# Fitting a two-helix minibinder to MobA

The surface covered by this binder ran along a helix of MobA, a bacterial plasmid mobilization protein. It offered a stripe of hydrophobic side chains bordered by charged ones, with a neighboring helix and loop at one end and another loop at the other.

The target sequence was: MAKNKRSGSEVRQRTKVITLRVNNRLASEIRRRAKNEGLTISEYIRTASLNNEIKQRVPSRYLYELIRLGRMQKKLFDKGKRPKDKEYLEVMHKIILLCDEMKIVTKRISDIYNEMDLIKDEIKIIKRLHKNKYPGSALFK

The starting design, a 77-residue minibinder with two helices, was: MSEREREIRELRAILRLLRRIYSSLEDLDAENQEVRAATGGEFLPTFRNIKRRLAAPMELVEAMIAFFERQLAEAER

Computed backbone of the complex, before any changes:
């Protein structure tokens, strides 16, 4: 119902739409966090998605190596080398492998944090259920 | 600072992050065991599911640590 209702149609010069389905609990939490930061829900989701991945930062070693390989690629291109030439193709392959490593590490760390958050929530629910069933217990504060 | 010294510093930083993540996973596994014991097995299927779900990320972080430890050892040679 209130899913992805945009209000700033003037900014749709961004040509891609990403659709996300969330349950009511997650939607309420996202709304609360956006309010706490003074952002619209769309602004919060966009910022949090980028900040969460960026906080796990690609090590600068990968960035420096990517810059180095890019300069090698440009130098070979300026000398007339093209993808059919072995030297150019080898540099292309190294760049692709490095980019894949960067994406894999970042995604896996993000997935780990998401799973940990889900598990924390499940344990919290169990603690609450147990406390409701045995209200005199001091077992869980 | 040399390029080698910078590489070593960065590998150590990645390893610190991964070790913190692993420690957080261990803490969560321990909490799962604590709550399981405290509830007398009332929610046993849920706790077993959580333990299974923790195994994969812990194994993955161990593998990433091992990979970067090898890179660090090579850089320090």
């Amino acid at each position: 119902m209130a899913k992805n209702k945009r209000s700033g149609s003037e900014v749709r010069q961004r040509t891609k739409v990403i659709t996300l389905r969330v349950n009511n609990r997650l939607a309420s939490e996202i709304r609360r966090r956006a309010k706490n930061e003074g952002l619209t829900i769309s602004e919060y989701i966009r910022t949090a998605s980028l900040n969460n991945e960026i906080k796990q930062r690609v090590p600068s070693r990968y960035l420096y190596e990517l810059i180095r390989l890019g300069r090698m690629q440009k130098k070979l291109f300026d000398k007339g080398k093209r993808p059919k030439d072995k030297e150019y193709l080898e540099v292309m392959h190294k760049i692709i492998l490095l980019c894949d490593e960067m994406k894999i590490v970042t995604k896996r760390i993000s997935d780990i944090y998401n799973e940990m958050d889900l598990i924390k929530d499940e344990i919290k629910i169990i603690k609450r259920l147990h406390k409701n069933k045995y209200p005199g217990s001091a077992l869980f504060k | 600072m040399s390029e080698r010294e910078r590489e070593i510093r960065e590998l150590r930083a990645i390893l610190r992050l991964l070790r913190r993540i692993y420690s957080s996973l261990e803490d969560l596994d321990a909490e799962n065991q604590e709550v399981r014991a405290a509830t007398g097995g009332e929610f046993l299927p849920t706790f077993r599911n959580i333990k299974r779900r923790l195994a994969a990320p812990m194994e993955l972080v161990e593998a990433m640590i091992a990979f970067f430890e090898r890179q660090l050892a090579e850089a320090e040679r």

All structures and binding outcomes here were computed, and none was tested by experiment. Each candidate carried edits chosen by a script and was compared with the parent, the best design up to that point.

## Along the hydrophobic stripe and its borders

The first candidate combined R6S and I21H, and predicted binding was reduced. In the parent, binder R6 lay against target Y64, and binder I21 against target Y113. Serine is much shorter than arginine and histidine more polar than isoleucine, so either contact may have suffered. The candidate could not be placed reliably on the target.

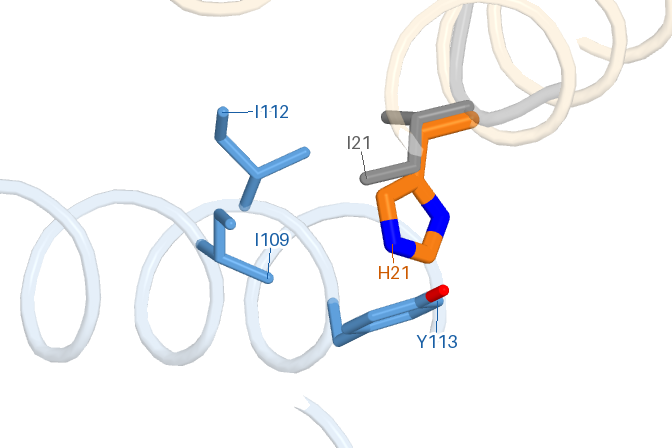
I21H overlaid on the parent's pose, with the old side chain in gray, the new one in orange, and target I109, I112 and Y113 in blue. Only one of the repeated predictions is pictured each time, with dashes for its possible hydrogen bonds; the description keeps to bonds found in a majority of the models.

With E10T, E31W and F43Y, computed binding went down sharply. Binder E10 had hydrogen-bonded to target S60, binder E31 had touched target I123 and formed a salt bridge with K127, and binder F43 had covered target I126 and L129. Tryptophan cannot replace that charge pair, but without a dependable pose the cause stayed uncertain.

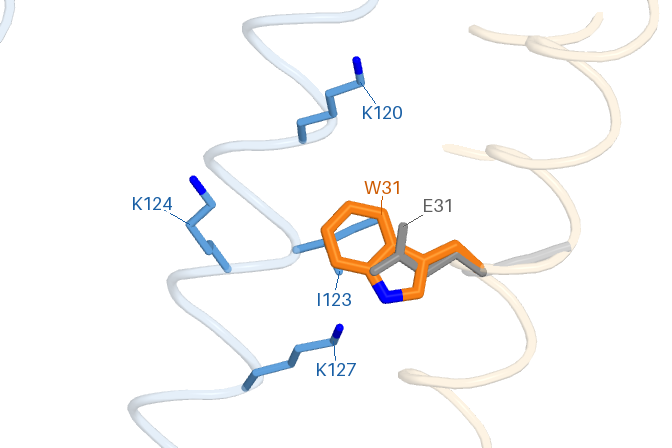
E31W overlaid on the parent's pose, near target K120, I123, K124 and K127.

The pair E42K and R53K was expected to hurt. Binder E42 had formed a salt bridge with target K133, so lysine would bring like charges together. Binder R53 had bridged target E115 and E122, which arginine's broad charged tip may do better than lysine. The new contacts could not be established.

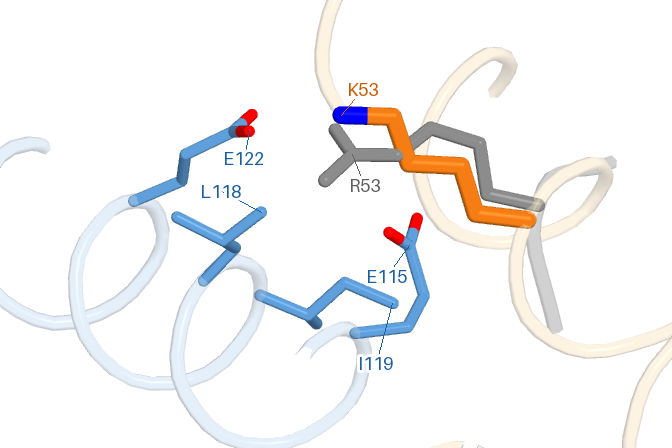
R53K overlaid on the parent's pose, beside target E115, I119 and E122.

E10Q with F68R greatly reduced predicted binding. Binder E10 had bonded to target S60, while binder F68 had only grazed target Y62. Glutamine can still hydrogen-bond, and no clear binding position emerged, so the contacts did not explain so large a drop.

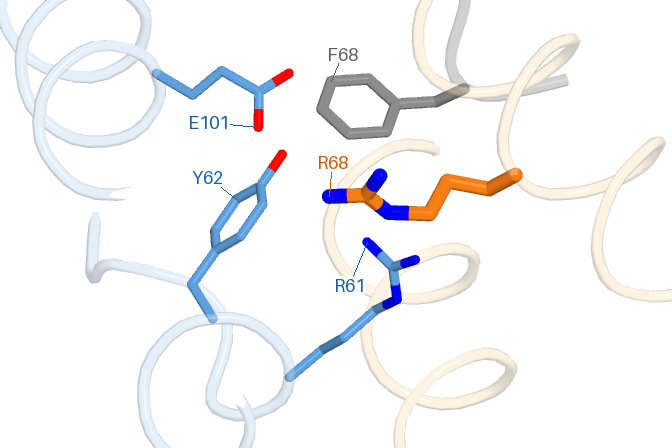
F68R overlaid on the parent's pose, near target R61, Y62 and E101.

After E10S, L28E and L54I, computed binding went down. Binder L28 had nestled against target M116, I119 and K120, and binder L54 also met I119. Burying glutamate in this largely oily patch would probably be costly, though the shorter serine or branched isoleucine could also have mattered. The pose was unresolved, and the starting design remained the parent.

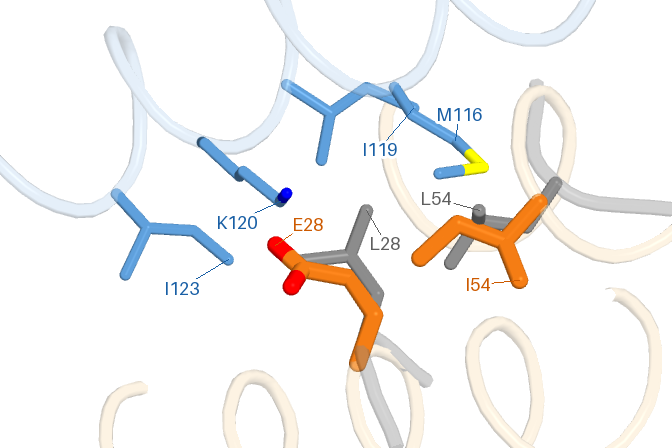
L28E and L54I overlaid on the parent's pose, against target M116, I119, K120 and I123.

## The two ends of the interface

The candidate with F43Y and F68Y greatly improved predicted binding and became the parent. Binder Y43 covered target I126 and L129, just as phenylalanine had. At binder position 68, a glancing contact turned into hydrogen bonds with target Y62 and E101. Binder L17 also gained contact with target Q56, and binder M64 with target R108. The Y68 hydroxyl plausibly anchored this end of the second helix, although the two edits were not separated.

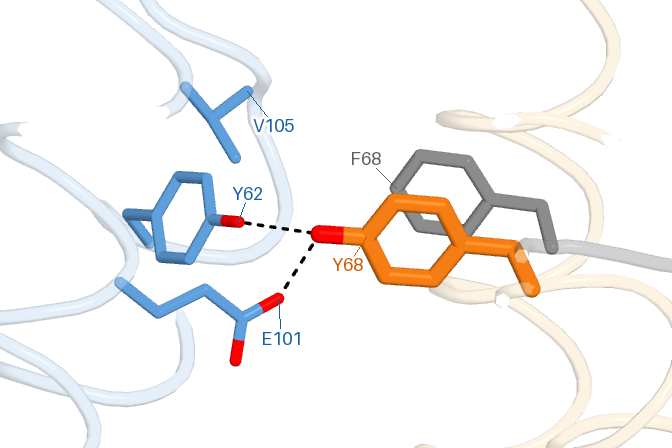
F68Y with target Y62, E101 and V105.

V35W and Y43I were expected to hurt. Binder V35 had rested on target K127 and F140, but the binder adopted a different pose, with W35 against target V105 and R108, far along the helix. Binder I43 kept no stable contact. A larger side chain at one site and a lost ring at the other may have spoiled the original fit.

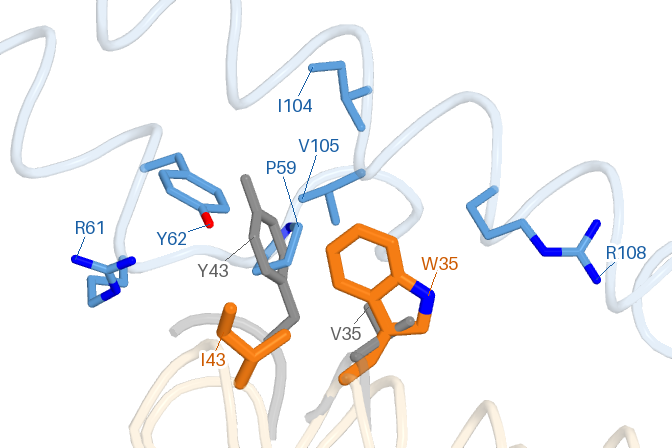
V35W and Y43I with the parent overlaid on the new pose, near target P59, Y62, V105 and R108.

Computed binding fell steeply with L25F and Y68R. Binder L25 had fitted against target I112 and M116, where phenylalanine might be too bulky. Arginine could in principle pair with target E101, but its flexible chain may be a poor substitute for a hydroxyl held on a rigid ring. No trustworthy pose was available to check either idea.

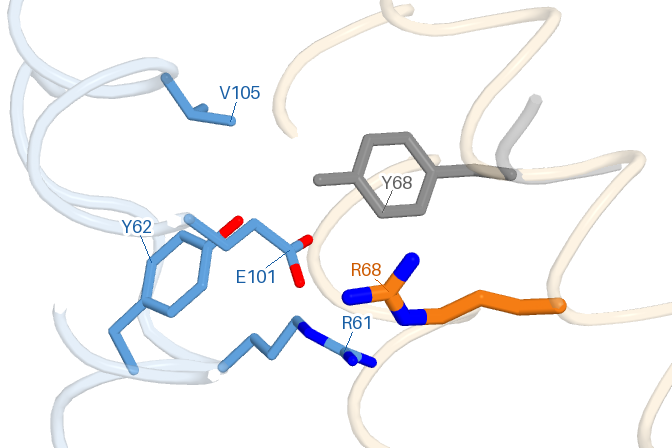
Y68R overlaid on the parent's pose, near target R61, Y62, E101 and V105.

E3D, L17E and T39L left predicted binding essentially unchanged and were not kept. Binder D3 brushed target R68 as glutamate had, and binder L39 retained threonine's contacts with target H130 and F140. Binder E17 gave up leucine's packing against target Q56 and P59 for faint contacts with R57, I109 and Y113. Elsewhere, some packing was lost and a little gained.

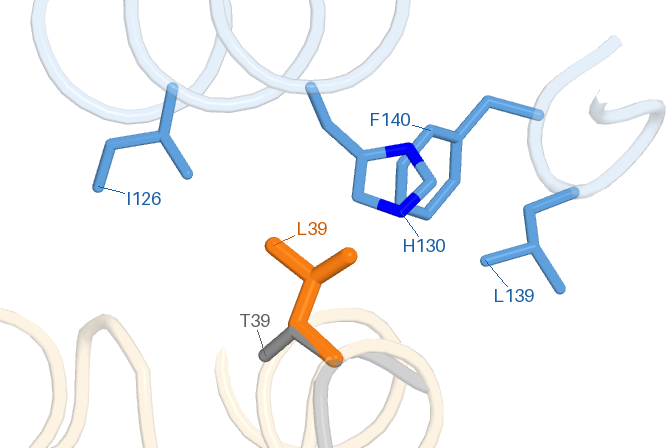
T39L with the parent overlaid on the new pose, beside target I126, H130, L139 and F140.

For M64L with Y68E, predicted binding was greatly reduced. Binder M64 had leaned on target R108, close to where binder Y68 bonded to target Y62 and E101. Glutamate removed the ring and would put a negative charge near E101. Repulsion was a reasonable suspect, though the candidate's placement was uncertain.

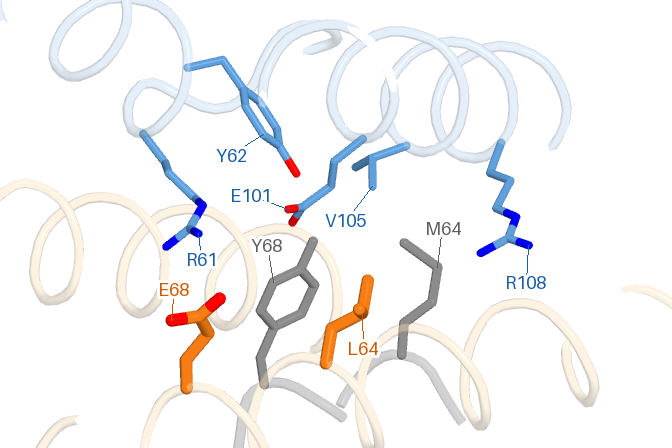
Y68E and M64L overlaid on the parent's pose, near target Y62, E101, V105 and R108.

Together, R20H, V35M and Y68L were expected to hurt badly. Binder R20 had touched target N52 and bonded to the backbone of I54, whereas histidine found no lasting partner. Binder L68, lacking a hydroxyl, only skimmed target Y62. The pose shifted, binder M35 met target I126 and K127 but no longer F140, and binder E10 and L17 lost their respective contacts with target R61 and Q56.

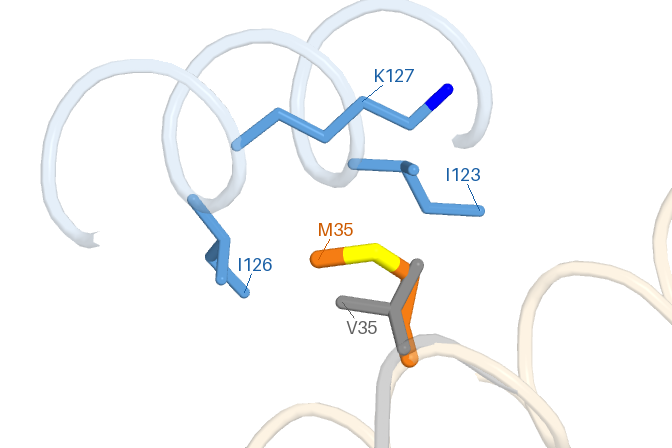
V35M with the parent overlaid on the new pose, against target I123, I126 and K127.

I14V and Y68F sent computed binding far down. Binder V14 still touched target P59, but F68 lost the hydrogen bonds to target Y62 and E101 and lay against P59 instead. Binder E10 and L17 again lost contact with target R61 and Q56. Since this candidate retained binder Y43, the result strengthened the case for the Y68 hydroxyl, though the smaller valine may have contributed.

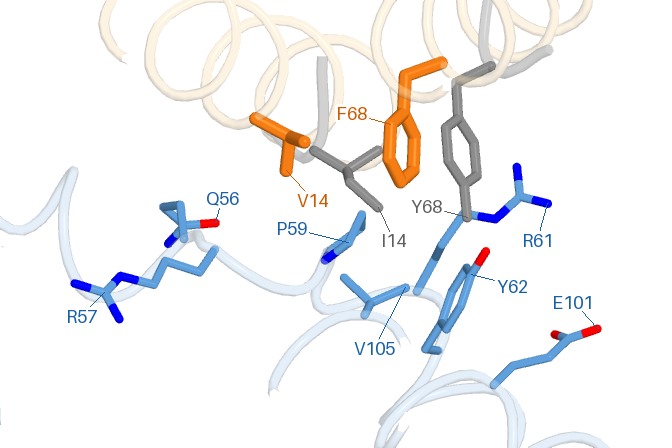
Y68F and I14V with target P59, R61, Y62 and E101.

## The target's loops and central helix

With R20T and A38F, predicted binding stayed about the same, and the parent was retained. Binder T20 lost arginine's contacts with target N52 and I54. Binder F38 reached target H130, S137, A138 and L139, whereas alanine had touched F140. Either the gain offset the loss or neither mattered much.

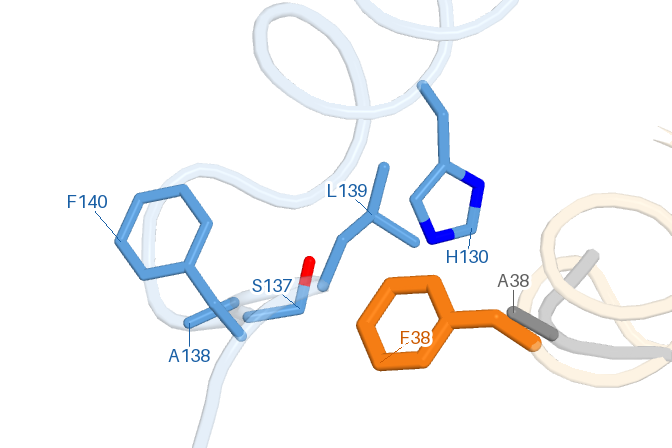
A38F among target H130, S137, A138, L139 and F140.

A candidate carrying I14V, L28F and I50T showed a large drop in computed binding. Binder I14 had contacted target P59, while binder L28 and I50 converged on target I119 from separate helices. A rigid ring and a small polar side chain may have disrupted that shared packing, but the new arrangement could not be determined.

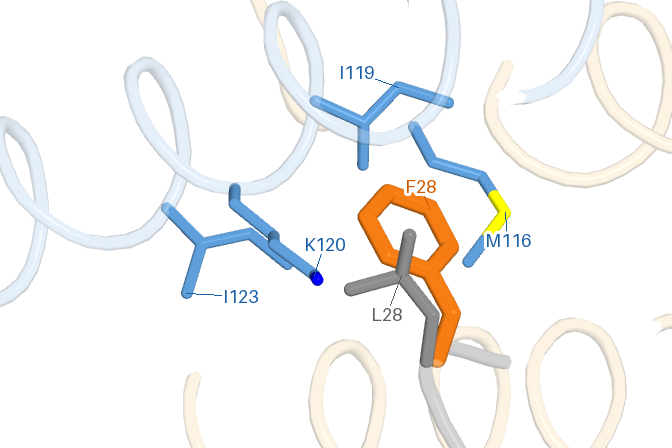
L28F overlaid on the parent's pose, against target M116, I119, K120 and I123.

I14L and P57Y were expected to help, and both were carried forward. Binder L14 preserved the contact with target P59. Binder Y57 extended proline's contact with target I112 to include D111 and E115, and binder S24 gained contact with target M116. Tyrosine offered more surface, and removing proline may have steadied the second helix, although leucine's share of the gain was unknown.

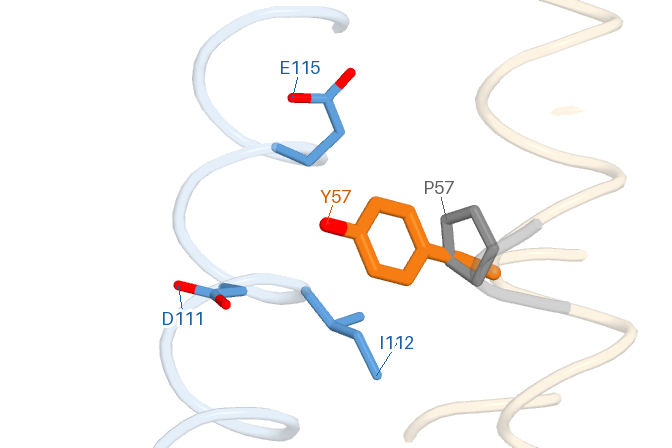
P57Y beside target D111, I112 and E115.

## Polar contacts along the binder's first helix

Computed binding went up with E7S, L17Q and F47T, making this candidate the parent. Binder E7 had lacked a consistent partner in the previous parent, but serine hydrogen-bonded to target E65. Binder Q17 exchanged leucine's packing for hydrogen bonds to target Y113 and the backbone of Q56, a role suited to an amide that both donates and accepts. These bonds may have outweighed the fading contact between binder position 47 and target I126, and binder Y57's loss of target D111.

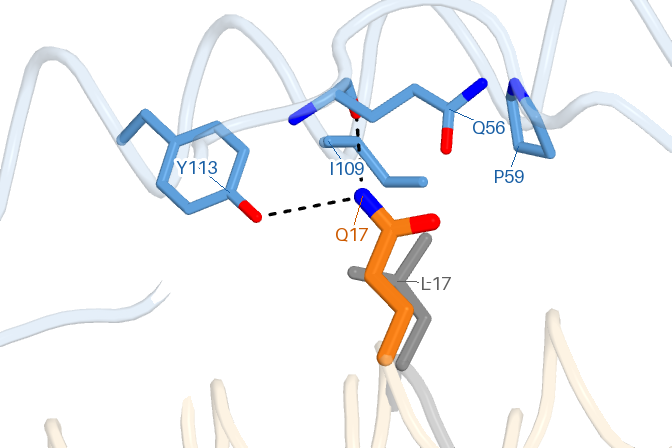
L17Q with target Q56, P59, I109 and Y113.

Predicted binding was much reduced by E31F and Y68H. Phenylalanine could not keep binder E31's salt bridge with target K127, and histidine may have been too short to reproduce binder Y68's bonds to target Y62 and E101. No convincing pose emerged, and the edits were dropped.

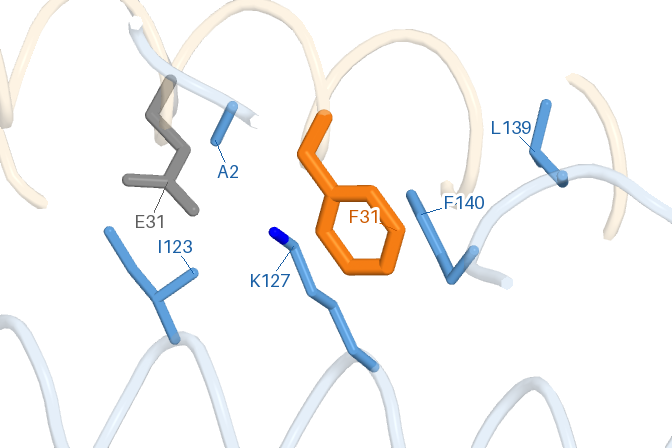
E31F overlaid on the parent's pose, near target I123, K127, L139 and F140.

E10W with V61L was expected to hurt severely. Binder E10 had bonded to target S60 while tucked against R61 and Y64, a space that tryptophan might overcrowd. Binder V61 had made only slight contact with target I112. With no reliable placement, neither edit could be singled out, and the parent stood.

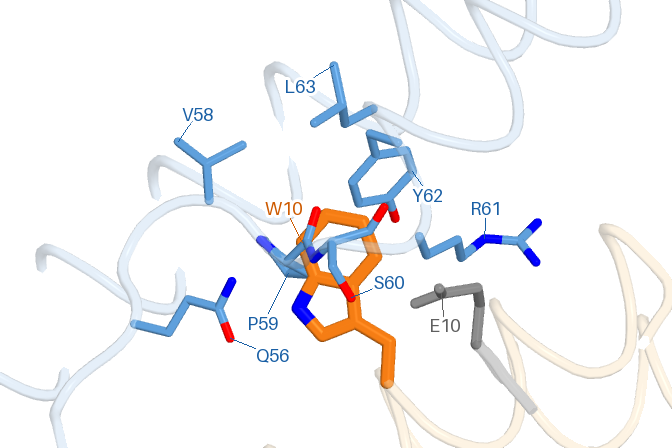
E10W overlaid on the parent's pose, near target P59, S60, R61 and Y62.

## The whole interface

The best design carried E7S, I14L, L17Q, F43Y, F47T, P57Y and F68Y, and its predicted binding was greatly improved over the start, with a confidently modeled interface.

Its sequence was: MSERERSIRELRALLRQLRRIYSSLEDLDAENQEVRAATGGEYLPTTRNIKRRLAAYMELVEAMIAFYERQLAEAER

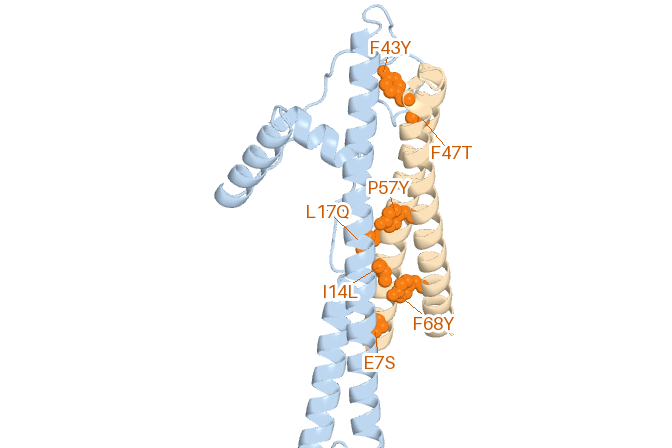
The final complex, with the target in pale blue, the binder in pale orange, and side chains that differ from the start as orange spheres.

The predictions favored a hydrophobic center with polar contacts around it. Aliphatic side chains at binder I21, L25, L28, I50 and L54 covered the target stripe of I109, I112, Y113, M116 and I119. Rings extended that cover, with binder Y57 on target I112 and E115, and binder Y43 on target I126 and L129. Along the borders, binder E31 and E42 paired with target K127 and K133, and binder R53 with target E115 and E122.

The clearest preference was for tyrosine at binder position 68, bonding to target Y62 and E101. Every candidate that replaced it had far lower computed binding, though each carried other edits too. The favored design also had hydrogen-bonding side chains at binder S7, E10 and Q17, while binder positions 38 and 39 appeared to tolerate larger ones. Within the limits of grouped edits, the predictions argued against charge or added bulk at binder position 28, a ring at 25, replacing E10, breaking the border salt bridges, or losing the Y68 hydroxyl.